Mutational analysis of a minibinder against an Actinoplanes PASTA domain-containing protein

The target is a PASTA domain-containing protein from Actinoplanes.

Target sequence: MSRAGLGPLLILLVGALSPASCASAPAAVGAARVTVPDLIGAEADAIGEQSAQAGVKPILRYRWDSTAAPRTVIAVAPTPGTTVERGTSITVEVAGAPGASLDERIAADREHFVGLGTDPDGTLVIAVAAGADRAAAVAALGTTLLNRRFRTVVCPVTHADLERIRAEVSATASLHATGYTVHMEATACAVRLTGDIAPPVVRALHQRYGGALIVSSGPSPTPHT

Starting minibinder sequence: MRISILFKTKRNTFDVVVNAKSKEEILKWKEKFRPFLPPEVGKAFKKAIKKVLKGYTVDEVEV

Computed backbone of the complex, before any changes:
């Protein structure tokens, strides 16, 4: 019964799907079993998209002593064409050395990036600078985002704007508080001032900086603690 | 005694400022800041406070 029962029904179902969606059939996207893609020869930054389309998770290994062009896929395991469960990790060997880290790429490109943070659930949050092309910014991060949950926030300010605001806010707070911290919170597109700051000063700071400033309750000197 | 230190991490710069009248008050501020700083900055602040209490000047710390 196994060949006769499975063969006719499966063949007919596959035949019906073939005419409807052969070119880009997302039926492979929902399938429990998927095929290891032939990534050999691909440029490293294409690995993420092609692996996602195939339903597998790429784990990169760099072969710095390879004679192949740097950033080129030179091997894939299991062998391309192998059937595996959806979500199976595949090993993708890449010629050359690892490039700059995610943090290094963001810090080196303030035209596109304000900064990087992490949500409480572990999702990376990439803060994109005012005036930058979001898609180009994400593409520039390349393989550093593989297998990472991430989202983007488009800031109405640049990193330089927030750095200037941090310095200015710290100077103002030094006149009005005995203990405070100031830092850039890139994922909020803002500077955060934490301290016991008198309400009129907080209002003046908000009038000047608007949404680029967050003022939080912080430690205070209390005479009875 | 005024303590003003920039802590530079890979992702951020934290400006931490305390104006305290005594060594005891500085130590109280160290503990008061702990829940408001990332762990790595808090550890660096603790080390910096030890140096300041020994008479060193600390203006900027790479974390």

All structures and effects on binding described here are predicted by computation, and none has been measured.

The starting design serves as the parent sequence, and mutating it with L6F is expected to hurt binding. L6, on the binder's first strand, only grazes target R166, and phenylalanine makes no lasting contact with the target. Binder K10 and N12 come to rest against target D103 and H183, respectively, so the contacts do not readily explain the loss.

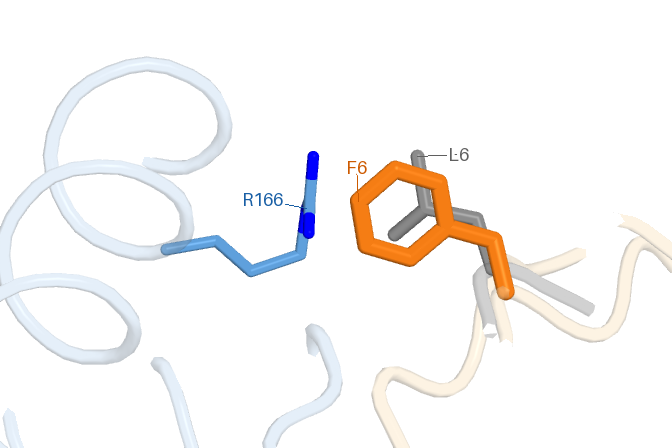
Binder L6F near target R166, with the old side chain in gray, the new one in orange and target residues in blue. The close-ups each come from a single predicted structure, whose polar contacts are dashed; some don't hold up in repeat predictions, and the text doesn't count them.

V17I is predicted to be tolerated, with no clear change from the parent sequence. Either residue, on the binder's second strand, lies against target Y180 and shares a backbone hydrogen bond with it. In the binder's helix, W29 leaves target P219 and P221 for D196, while K32 trades its hydrogen bond to target S220 for a salt bridge with D196. These exchanges may offset one another, and valine is kept.

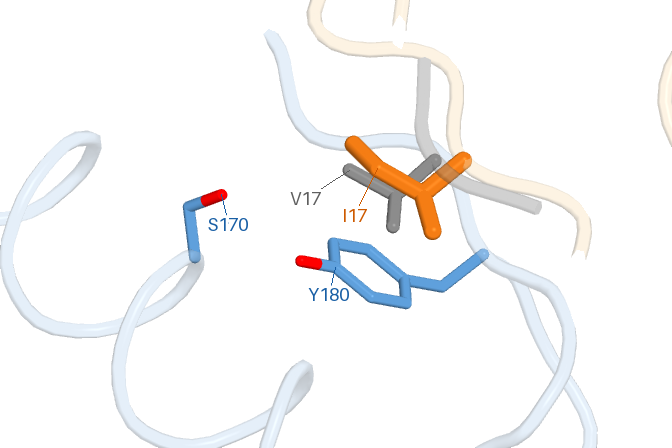
Binder V17I beside target S170 and Y180.

The variant V16R/V17L/F36W gives a large predicted loss. Arginine gives up most of the packing that binder V16 has with target T181. Although binder L17 adds target S174 and W36 reaches target R192 and S220, the whole binder shifts and its W29 leaves target P219 and P221. A long, charged residue may fit poorly at position 16, but the individual effects cannot be separated.

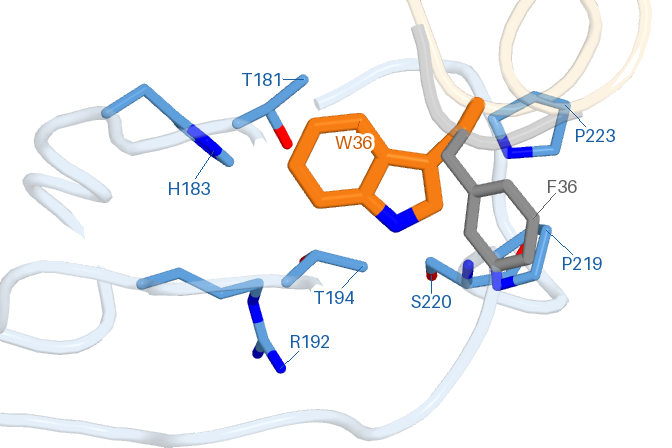
Binder F36W among target residues including R192, T194, P219 and S220.

N12F leaves predicted binding essentially unchanged and is not carried forward. Like asparagine, phenylalanine in this binder loop only brushes target M184, so the ring appears to find little surface to bury against. Nearby, binder T13 gains hydrogen bonds to target E163 and R166, while binder R11 loses contact with target L116.

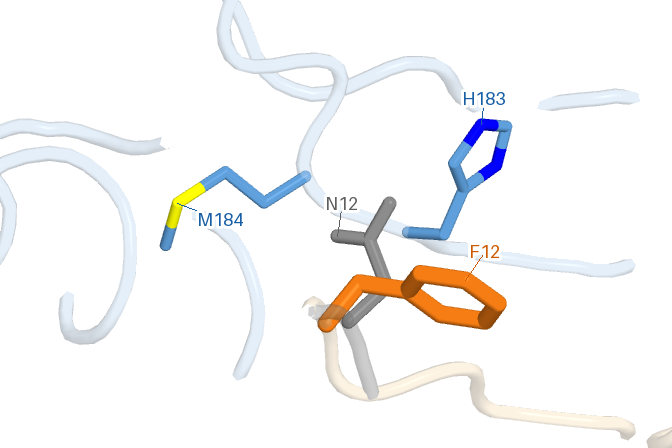
Binder N12F next to target H183 and M184.

Together, N12M/W29Q/L37S are predicted to be severely damaging. In the parent sequence, W29 spreads across target T178, G179 and the P219 to P221 loop segment, whereas glutamine scarcely reaches T178 and G179. Binder M12 gains target H183, and S37 loses a marginal contact with target T181. Removal of the broad indole ring is a plausible cause, though this variant does not isolate it.

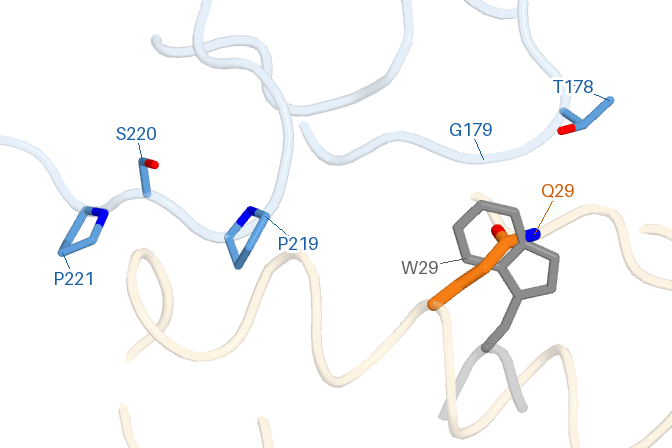
Binder W29Q with target T178, G179, P219, S220 and P221.

V18H is expected to hurt considerably. Valine on the second strand sits at the fringe of target T178 and G179, while histidine presses against both and hydrogen bonds to the T178 backbone. However, binder W29 loses target G179, P219 and P221. The polar ring may win its own contacts at the cost of unsettling the tryptophan.

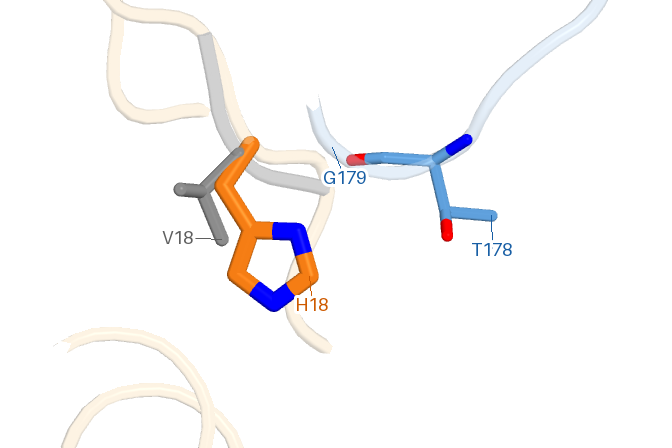
Binder V18H alongside target T178 and G179.

With N12W, the predicted loss is large. The original asparagine makes only glancing contact with target M184, and the tryptophan variant cannot be placed reliably on the target, leaving no new contacts to interpret. Since phenylalanine is tolerated here, the larger indole may exceed what the loop can accommodate.

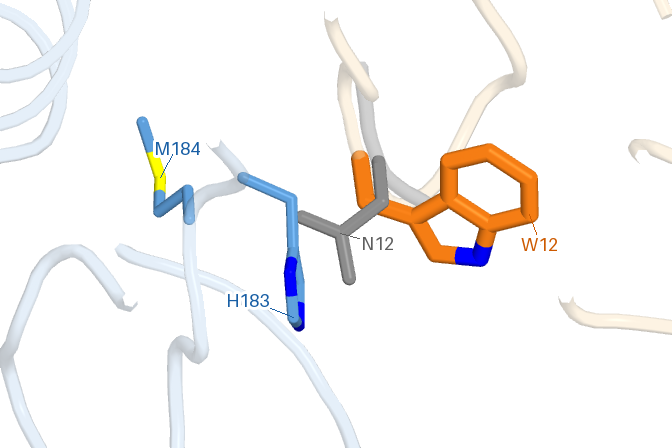
Binder N12W in the vicinity of target H183 and M184.

F14L is predicted to be strongly damaging. Leucine still meets target H183 from the second strand, as phenylalanine does, but binder F36 loses its contact with target T194. A flat aromatic ring may suit the histidine better than a branched side chain does, and may also help hold F36 in place.

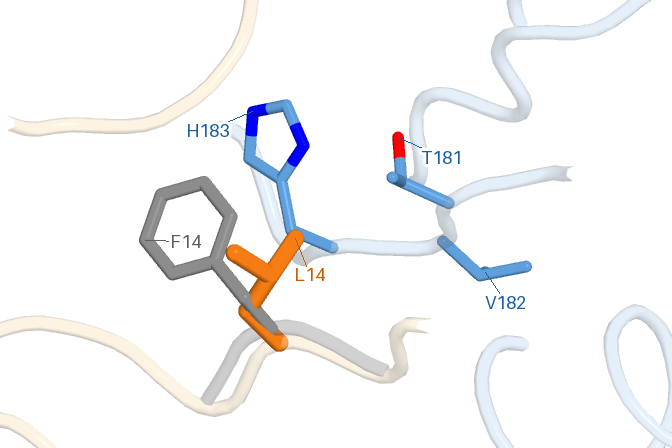
Binder F14L opposite target T181, V182 and H183.

V18F is predicted to be advantageous, and this variant becomes the parent sequence. Phenylalanine remains as peripheral to target T178 and G179 as valine, and the added contacts lie elsewhere, between binder K10 and target D103 and between binder N12 and target H183. Those also appear with L6F, so they hardly explain the gain. Given the result with histidine, a larger nonpolar residue may instead improve the binder's own packing behind the interface.

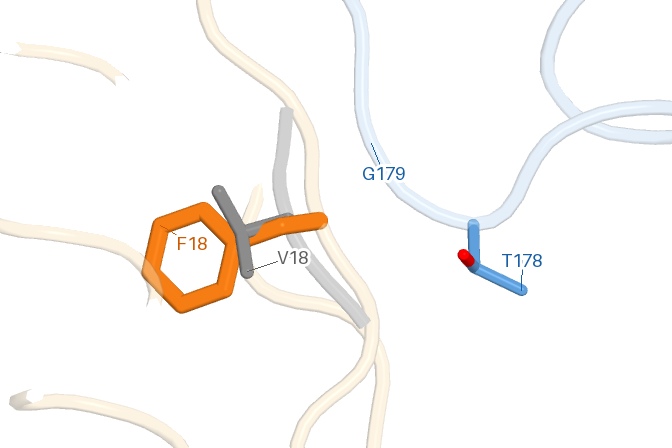
Binder V18F alongside target T178 and G179.

On this background, K10Q/D15G/F33Y is expected to hurt. Binder Q10 keeps the contact with target D103, and Y33 adds hydrogen bonds to the backbone of target G179 and Y180. Glycine at position 15 preserves backbone pairing with target V182 but forfeits the aspartate's salt bridge to target R166 and hydrogen bond to S170. That sacrifice, along with glycine's flexibility in a strand, may outweigh anything the tyrosine offers.

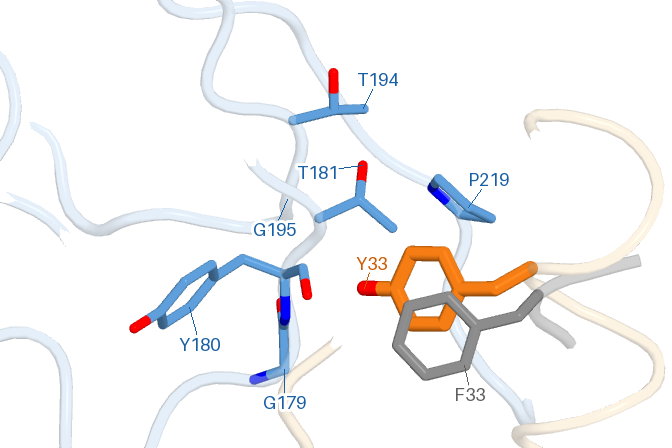
Binder F33Y with target residues including G179, Y180, T181 and P219.

The single mutation F33N brings a large predicted loss. From the binder's helix, F33 covers target G179, Y180, T181 and P219, whereas asparagine only skims T181 and P219. Binder K10, N12 and V16 also lose contacts. A small polar side chain seems unable to replace a ring that spans both a strand and a loop of the target.

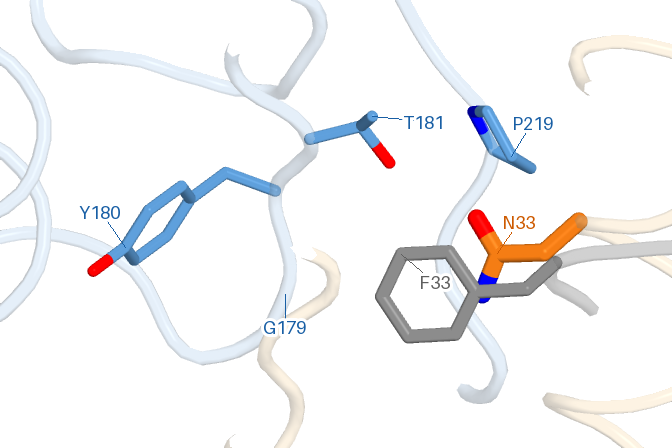
Binder F33N facing target G179, Y180, T181 and P219.

N12L is predicted to be tolerated without benefit, so asparagine stays. In the current parent sequence, N12 rests on target H183 and hydrogen bonds to the backbone of target M184, while leucine is only loosely associated with either. These interactions therefore appear to contribute little overall.

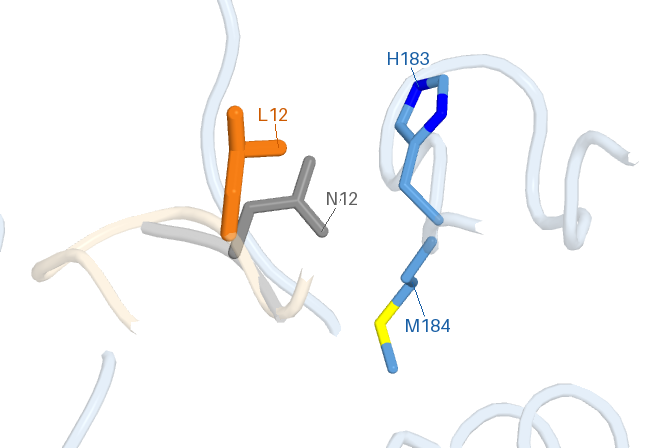
Binder N12L next to target H183 and M184.

L6Y is expected neither to help nor to hurt, and it is not retained. Tyrosine turns leucine's faint contact with target R166 into packing and a hydrogen bond. Binder R11 gains a hydrogen bond to target T118, while binder N12 loses target H183. The hydroxyl may compensate for a ring that is otherwise unfavorable here, although L6F is assessed on a different parent sequence.

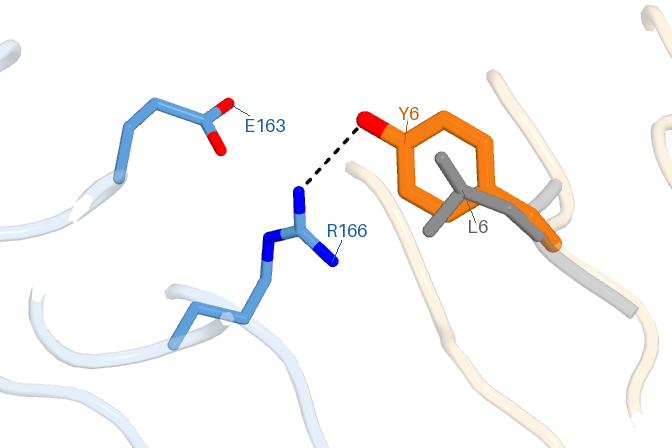
Binder L6Y near target E163 and R166.

The combination F14Y/N19D/K32G yields a predicted gain and joins V18F in the parent sequence. Binder Y14 keeps an aromatic ring on target H183, though it no longer lies against T181. Binder D19 packs and pairs backbones with target T178, which N19 hardly engages in the preceding parent sequence. Glycine removes the hydrogen bond from binder K32 to the target S220 backbone, yet binder K28 now meets target P221 and binder R2 bonds to the target A177 backbone. This end of the interface may settle more closely, but no single mutation can be credited.

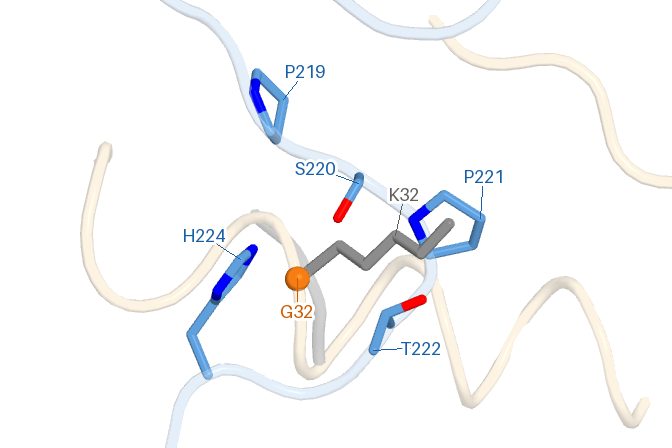
Binder K32G beside target P219, S220, P221, T222 and H224.

W29V is expected to hurt greatly. Of the tryptophan's contacts with target T178, G179, P219, S220 and P221, valine retains only a trace at P221. The binder shifts, its K28 leaves target P221, and its N12 loses the hydrogen bond to target M184. As a lone mutation, this supports the inference that a broad ring is needed to bridge these target segments.

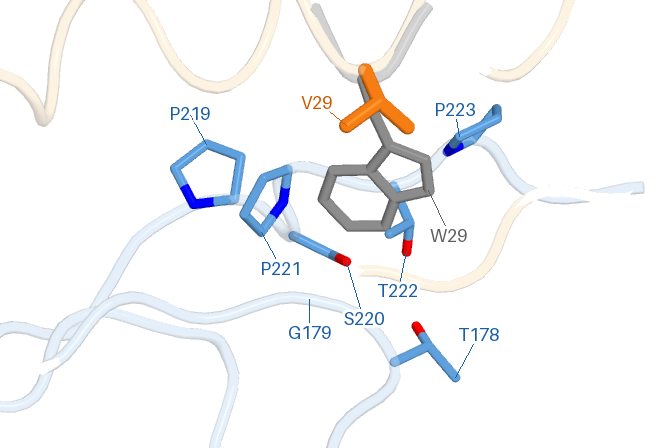
Binder W29V with target T178, G179 and the segment from P219 to P223.

L6F/T13Q/F33W is predicted to be damaging. Binder F6 now leans on target R166, Q13 replaces threonine's packing there with hydrogen bonds to target E163 and R166, and W33 extends the phenylalanine's footprint to target T194 and G218. Elsewhere, binder W29 loses target S220. The contacts offer no clear explanation, though L6F is also unfavorable alone in the starting design.

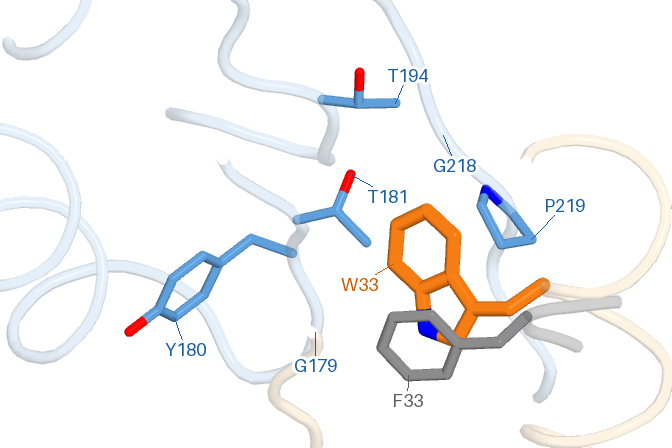
Binder F33W among target G179, Y180, T181, T194, G218 and P219.

For L6I/K28E/F36N, the outcome is a predicted loss. Binder I6 has no persistent target contact, and E28 sits on target P223 in place of P221. Asparagine at position 36 abandons the phenylalanine's patch on target T194, G218 and P219, and binder W29 and F33 both lose P219 as well. Disruption of the aromatic group around this proline is a likely contributor, although the mutations are not separated.

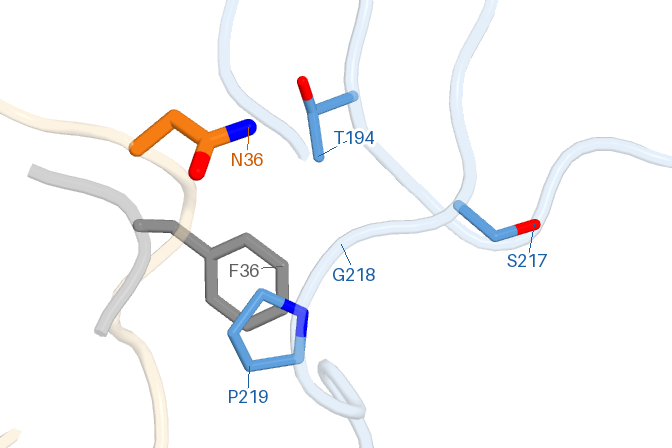
Binder F36N near target T194, S217, G218 and P219.

The best design overall carries F14Y/V18F/N19D/K32G and represents a large predicted gain over the starting sequence, with a confidently modelled interface.

Final minibinder sequence: MRISILFKTKRNTYDVVFDAKSKEEILKWKEGFRPFLPPEVGKAFKKAIKKVLKGYTVDEVEV

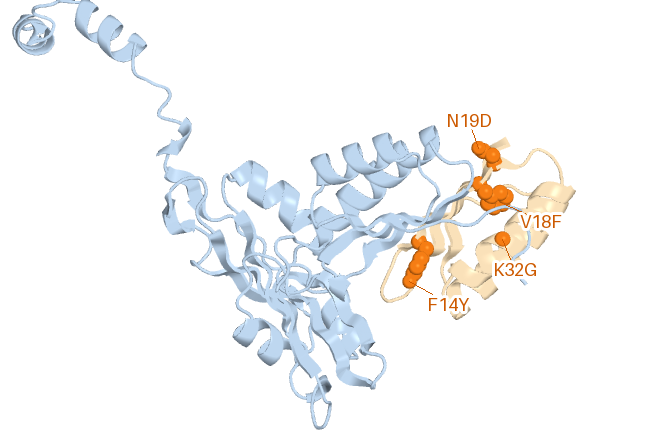
The final complex, with the target in pale blue, the binder in pale orange and side chains that differ from the start as orange spheres.

The predictions favor a binder whose second strand pairs with the target backbone, joining binder D15, V17 and D19 to target V182, Y180 and T178, respectively. Along that strand they favor phenylalanine or tyrosine at position 14 against target H183, valine or isoleucine at 17, and a nonpolar residue at 18, with phenylalanine the best tried. Evidence from combined mutations also supports keeping binder D15 beside target R166 and S170, and binder V16 against target T181. In the preceding loop, binder R11 forms a salt bridge with target D103, although no variant tests its importance.

From the helix, the predictions favor binder W29, F33 and F36 as an aromatic cluster around target P219 and the neighboring strands. Single mutations support the need for large rings at 29 and 33, while the case for F36, like that for D19 and G32, rests on combined variants. The predictions argue against small or polar replacements in this cluster, leucine at binder position 14, histidine at 18, phenylalanine at 6 and tryptophan at the otherwise permissive position 12. Extra hydrogen bonds alone do not reliably improve predicted binding, and preserving the aromatic packing beside the paired strand appears to matter more.